Biochemist: The target is an IrrE N-terminal-like domain-containing protein from Actinomycetes: MTRFQEAAYDAQLAAGLPVSELAASLLTRHEGPIGMGMCAEYLHAIQQSDWFTAAFTAHAEPVAVVGGPGVSQADAAQRLVRIGADDRWDAQTCEHACLHELAHIVTPDRVVGNELREPAQGPSSSRGHHHAWRANFIFIVQMTLGRQASHRLRHEFARWGLPTR

The starting nanobody is: QVQLQESGGGLVQPGGSLRLSCAASGFDVIIIVGSWVRQAPGEGREWVSSIVVKTGQTYYDDSVKGRFTIARDNVKNTLYLLMDSLKSDDTAVYYCTTQAKSRSSKGVYEVWGQGTQVTVSS

All structures and binding outcomes here are computed predictions, not assay measurements.

Numbering each chain sequentially, does the binder mutation Q99->Y improve or worsen binding?

Structural biologist: It greatly worsens predicted binding. In CDR3, Q99 rests against target A40 and V65 and hydrogen-bonds to the V65 backbone. The mutant has no reliable bound pose, perhaps because a rigid ring cannot replace that slender amide. The starting design remains our baseline.

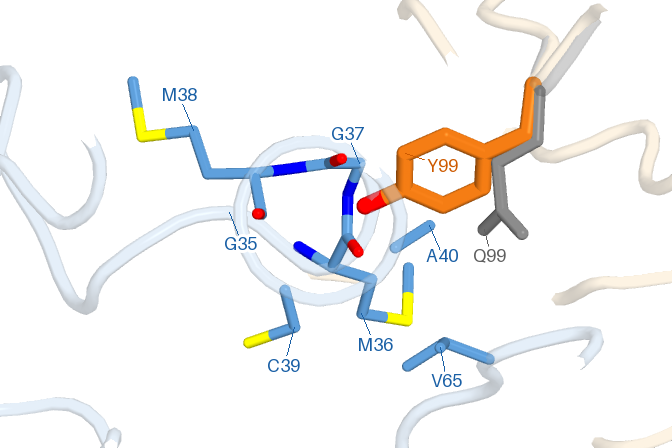
Q99->Y is overlaid on the earlier pose near target A40 and V65, with the old side chain gray, the new one orange and target residues blue. Dashes in these pictures mark polar contacts in a single prediction; the text counts only contacts that most of the models share.

Biochemist: What happens if we go with S50->E and Y59->M?

Structural biologist: Predicted binding gets much weaker. Both original CDR2 residues touch target V66, and Y59 also reaches L80. The mutant cannot be placed with confidence. A charge beside this hydrophobic patch could be costly, but so could losing the ring.

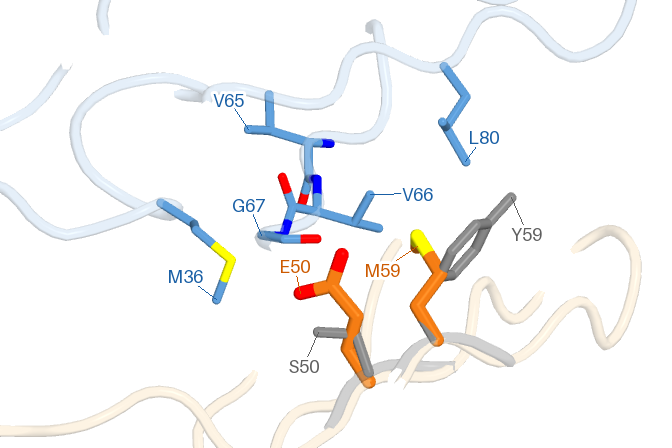
S50->E and Y59->M are overlaid on the earlier pose beside target V66 and L80.

Biochemist: What happens when the binder carries V33->M and Q99->I?

Structural biologist: Binding is predicted to deteriorate sharply, with no dependable pose. V33 in CDR1 sits against target A64, where methionine may be too long. Isoleucine also lacks the amide that bonds to target V65. Either could be responsible.

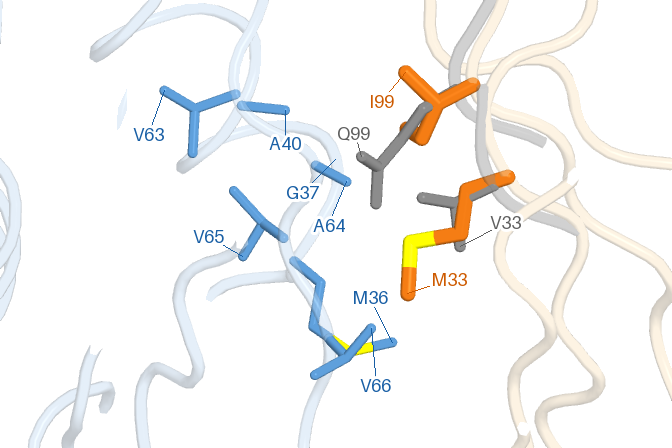
V33->M and Q99->I are superimposed on the earlier pose near target A40, A64 and V65.

Biochemist: Y59->W with Q99->T: keep or toss?

Structural biologist: Toss; modelled binding is far worse, and the pose is uncertain. Tryptophan may fit poorly against target V66 and L80, while threonine may fall short of the V65 backbone. This pair doesn't separate those effects.

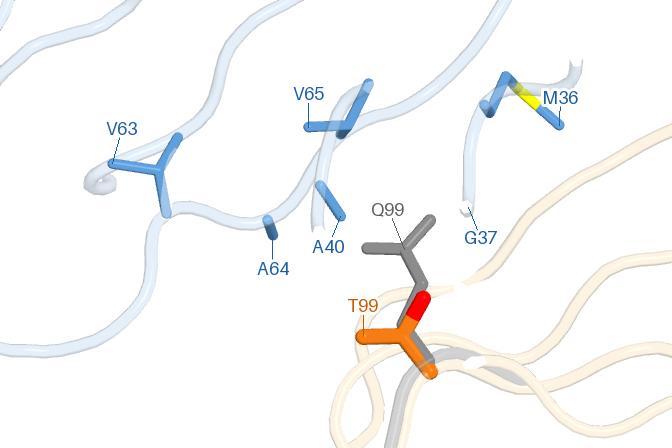
Q99->T is laid onto the earlier pose beside target A40 and V65.

Biochemist: I'm considering the S35->I mutant. Is it better or worse than the baseline?

Structural biologist: Far worse, by prediction. S35 in CDR1 only grazes target M36, yet isoleucine leaves no convincing complex. That light contact explains little, though a branched side chain might crowd the interface or the nanobody itself.

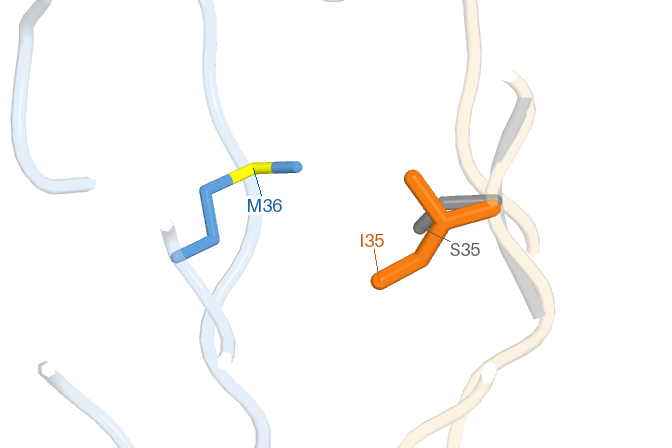
S35->I is overlaid on the earlier pose next to target M36.

Biochemist: Does S50->T with Y59->M weaken or strengthen binding?

Structural biologist: It weakens predicted binding severely. The original residues cover target V66 and L80, whereas the mutant finds no settled pose. Threonine adds no charge, so suspicion falls on the lost tyrosine ring, but threonine's extra methyl could also cause crowding.

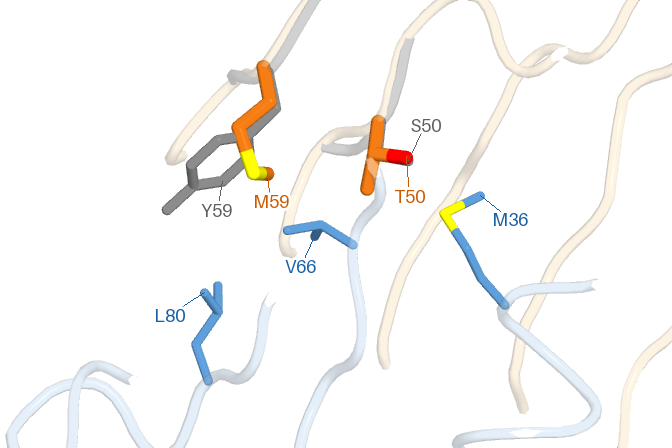
S50->T and Y59->M are laid onto the earlier pose near target M36, V66 and L80.

Biochemist: Can you tell me whether I32->F with Q57->D improves or worsens binding?

Structural biologist: Neither; the prediction looks neutral, so the baseline stays. In CDR1, I32 touches target P62 and A64, while phenylalanine retains only P62. Binder S50 also loses its contact with target V66. In CDR2, residue 57 merely brushes target Q78 before and after.

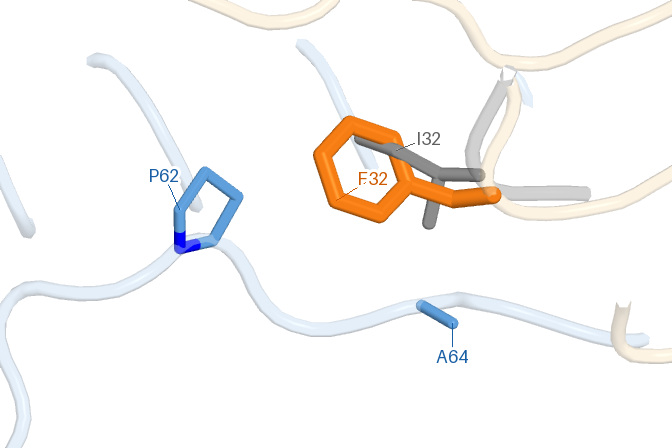
I32->F is shown with target P62 and A64.

Biochemist: What if we go with S50->N and G107->L?

Structural biologist: Expected binding gets much weaker, and no trustworthy pose emerges. Asparagine may be too large against target V66. G107 in CDR3 only skims target H44 and Q48, but replacing glycine could also restrict the loop's shape.

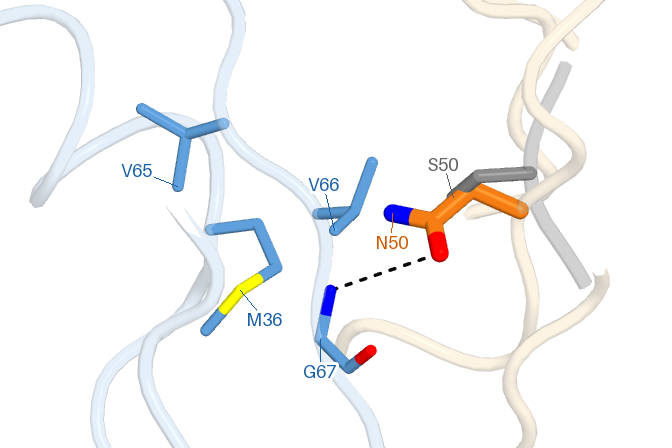
S50->N appears with target M36, V65, V66 and G67.

Biochemist: How does a binder carrying V33->W and E110->F fare?

Structural biologist: Predicted binding deteriorates badly. E110 in CDR3 lies near the like-charged target E41, but it also hydrogen-bonds to the backbone of target G37. Phenylalanine removes both the charge and that bonding group, while tryptophan may crowd target A64. Without a reliable pose, I can't assign the blame.

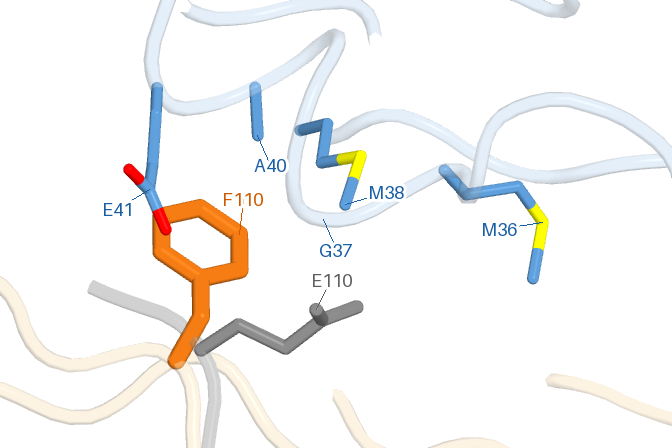
E110->F is superimposed on the earlier pose near target G37 and E41.

Biochemist: Q99->I with Y109->K: keep or toss?

Structural biologist: Toss; computed binding worsens greatly, leaving the placement uncertain. Y109 in CDR3 hardly meets target E41. Lysine might attract that acid, but any benefit seems outweighed, possibly by losing the hydrogen bond from binder Q99 to target V65.

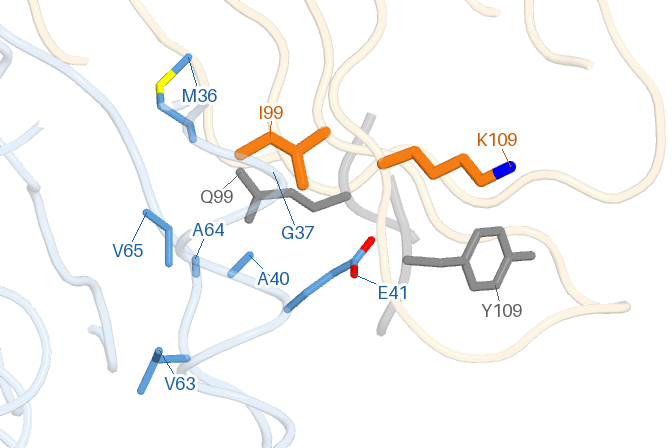
Q99->I and Y109->K are shown with target A40, E41 and V65.

Biochemist: Would a mutant with Q57->N and G107->R bind better or worse than the baseline?

Structural biologist: Better, the prediction says, and it becomes the baseline. N57 hydrogen-bonds to target Q78, which glutamine only brushed, so the shorter amide may align better. R107 has no steady partner here, giving up glycine's faint contacts, and binder D62 loses its contact with target P69. The new bond is a plausible cause, but neither mutation is isolated.

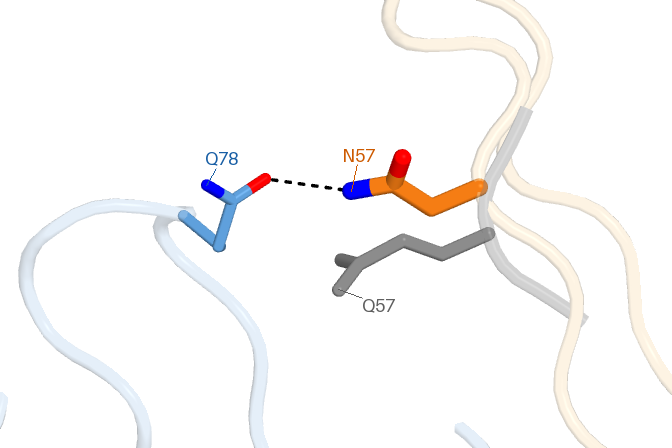
Q57->N is shown beside target Q78.

Biochemist: Does S50->M weaken or strengthen binding?

Structural biologist: It weakens modelled binding drastically, with no credible pose. Serine fits against target V66, and even a hydrophobic replacement fares badly. I infer that space is tight, which also fits the paired mutants carrying glutamate, threonine or asparagine here.

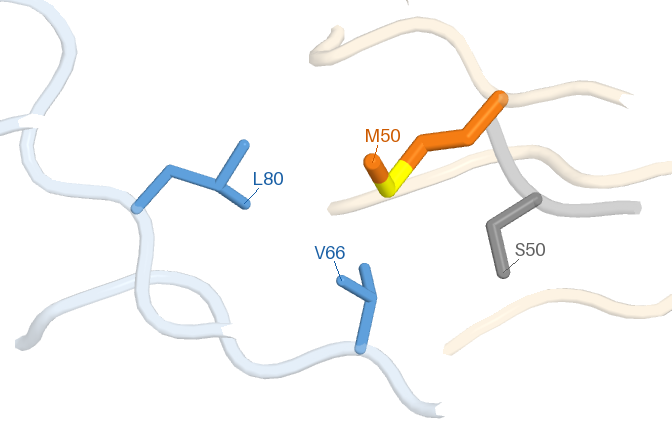
S50->M appears with target V66 and L80.

Biochemist: Do I30->T and K101->Q improve or worsen binding?

Structural biologist: They improve predicted binding greatly, and both join the baseline. Residue 30 in CDR1 has no stable target contact either way, and residue 101 in CDR3 leans on target P62 before and after. The pair removes a hydrophobic side chain and a positive charge, but the contacts don't explain the gain.

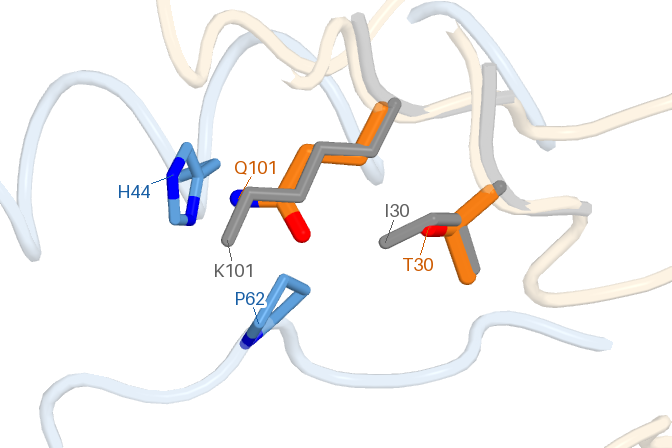
K101->Q and I30->T are shown with target H44 and P62.

Biochemist: What happens if we go with T55->N?

Structural biologist: Predicted binding improves, and this mutation carries forward too. T55 in CDR2 scarcely reaches target Q78, whereas asparagine hydrogen-bonds to it. Amides both donate and accept hydrogen bonds, and the extra reach probably helps these two pair. Binder E110 also gains contact with target G35.

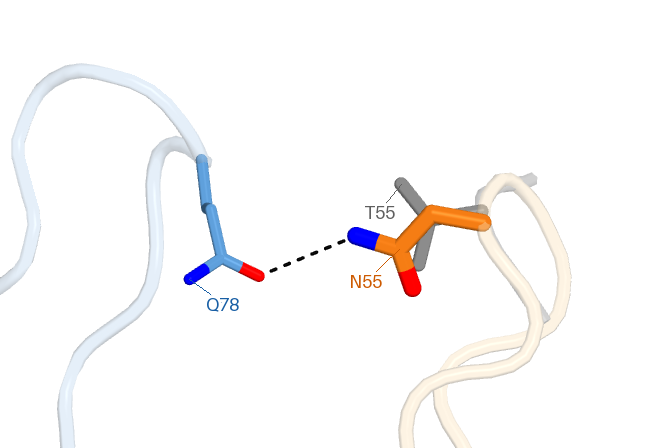
T55->N is shown next to target Q78.

Biochemist: What happens when the binder carries V52->A and Q99->S?

Structural biologist: Binding is expected to fall steeply. In the current baseline, V52 in CDR2 touches target A64, and Q99 bonds to the backbones of target V63 and V65. The mutant has no clear pose. Both replacements are shorter, so either may leave its partners out of reach.

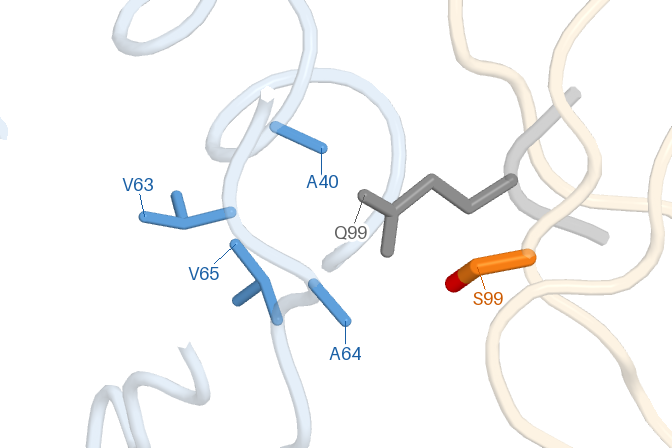
Q99->S appears with target A40, V63, A64 and V65.

Biochemist: Y59->W alone: keep or toss?

Structural biologist: Toss; predicted binding is much worse. Tyrosine lies against target V66, L80 and R82, and tryptophan loses R82. Binder W47 gains contact with target G68, but binder V52 and E110 lose target A64 and G35, respectively. The larger ring may shift how the whole nanobody sits.

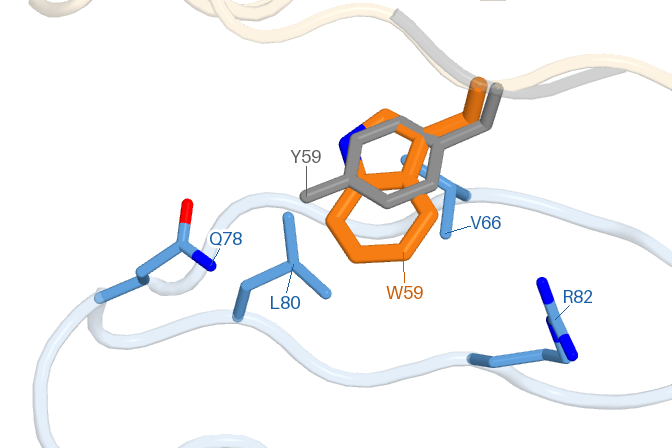
Y59->W is shown among target V66, Q78, L80 and R82.

Biochemist: I'm weighing up S50->N with Q101->G. Is that better or worse than the baseline?

Structural biologist: Far worse in the prediction, with no reliable pose. Asparagine again enlarges the residue facing target V66, while glycine removes the side chain resting on target P62 and may loosen CDR3. Either could matter.

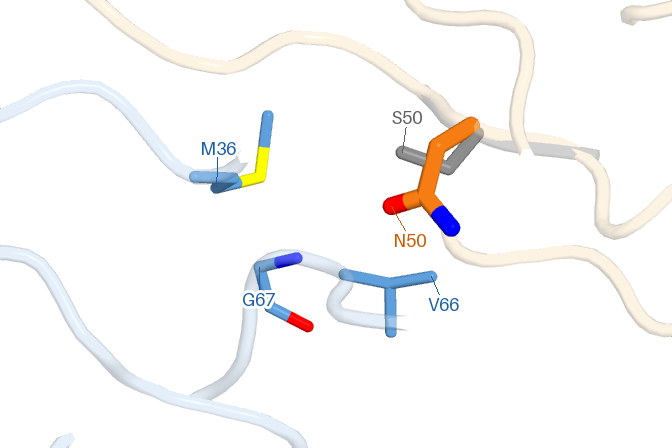
S50->N is overlaid on the earlier pose near target M36, V66 and G67.

Biochemist: Does K106->L with V108->T weaken or strengthen binding?

Structural biologist: It weakens predicted binding. In CDR3, the K106 backbone hydrogen-bonds to target H44, while leucine only grazes H44 and Q48. Binder V108 nestles among target A40, E41, H44 and P62, and threonine keeps just the last two. Swapping a methyl for a hydroxyl may spoil that packing, though either mutation could contribute.

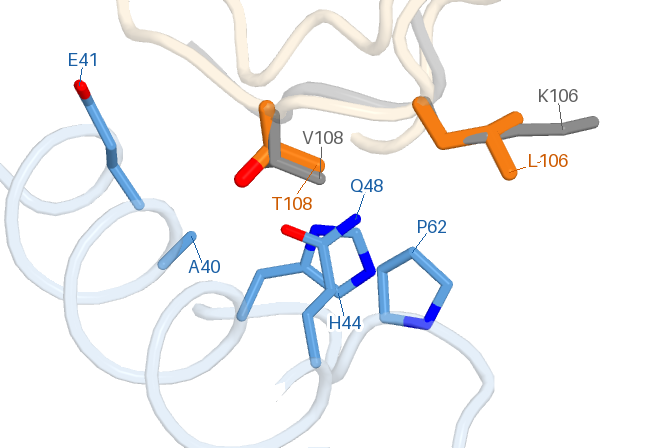
V108->T and K106->L are shown with target A40, E41, H44, Q48 and P62.

Biochemist: Which design is best overall?

Structural biologist: The one carrying I30->T, T55->N, Q57->N, K101->Q and G107->R: QVQLQESGGGLVQPGGSLRLSCAASGFDVTIIVGSWVRQAPGEGREWVSSIVVKNGNTYYDDSVKGRFTIARDNVKNTLYLLMDSLKSDDTAVYYCTTQAQSRSSKRVYEVWGQGTQVTVSS

It is predicted to bind far better than the start, with a confidently modelled interface in which binder R107 now forms a salt bridge with target E41.

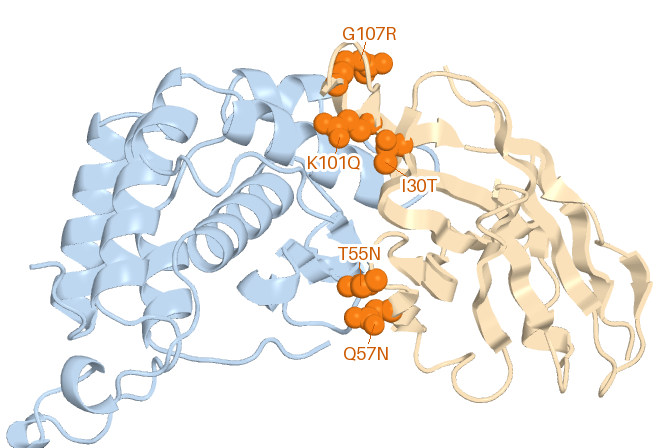
The final complex shows the target in pale blue, the binder in pale orange and the mutated side chains as orange spheres.

Biochemist: What does this target want from a binder?

Structural biologist: The predictions favor close packing along target P62 to V66, using aliphatic side chains at binder positions 32, 33 and 52, a small serine at 50 and tyrosine at 59. They favor glutamine at 99 to bond with the target backbone, and asparagines at 55 and 57 to meet target Q78. Binder R107, V108 and E110 engage the target helix around E41, while framework Q39 and R45 bond to target E31 and W47 covers target M36. The predictions argue against added bulk at binder positions 35 and 50, and against replacing Y59 or Q99.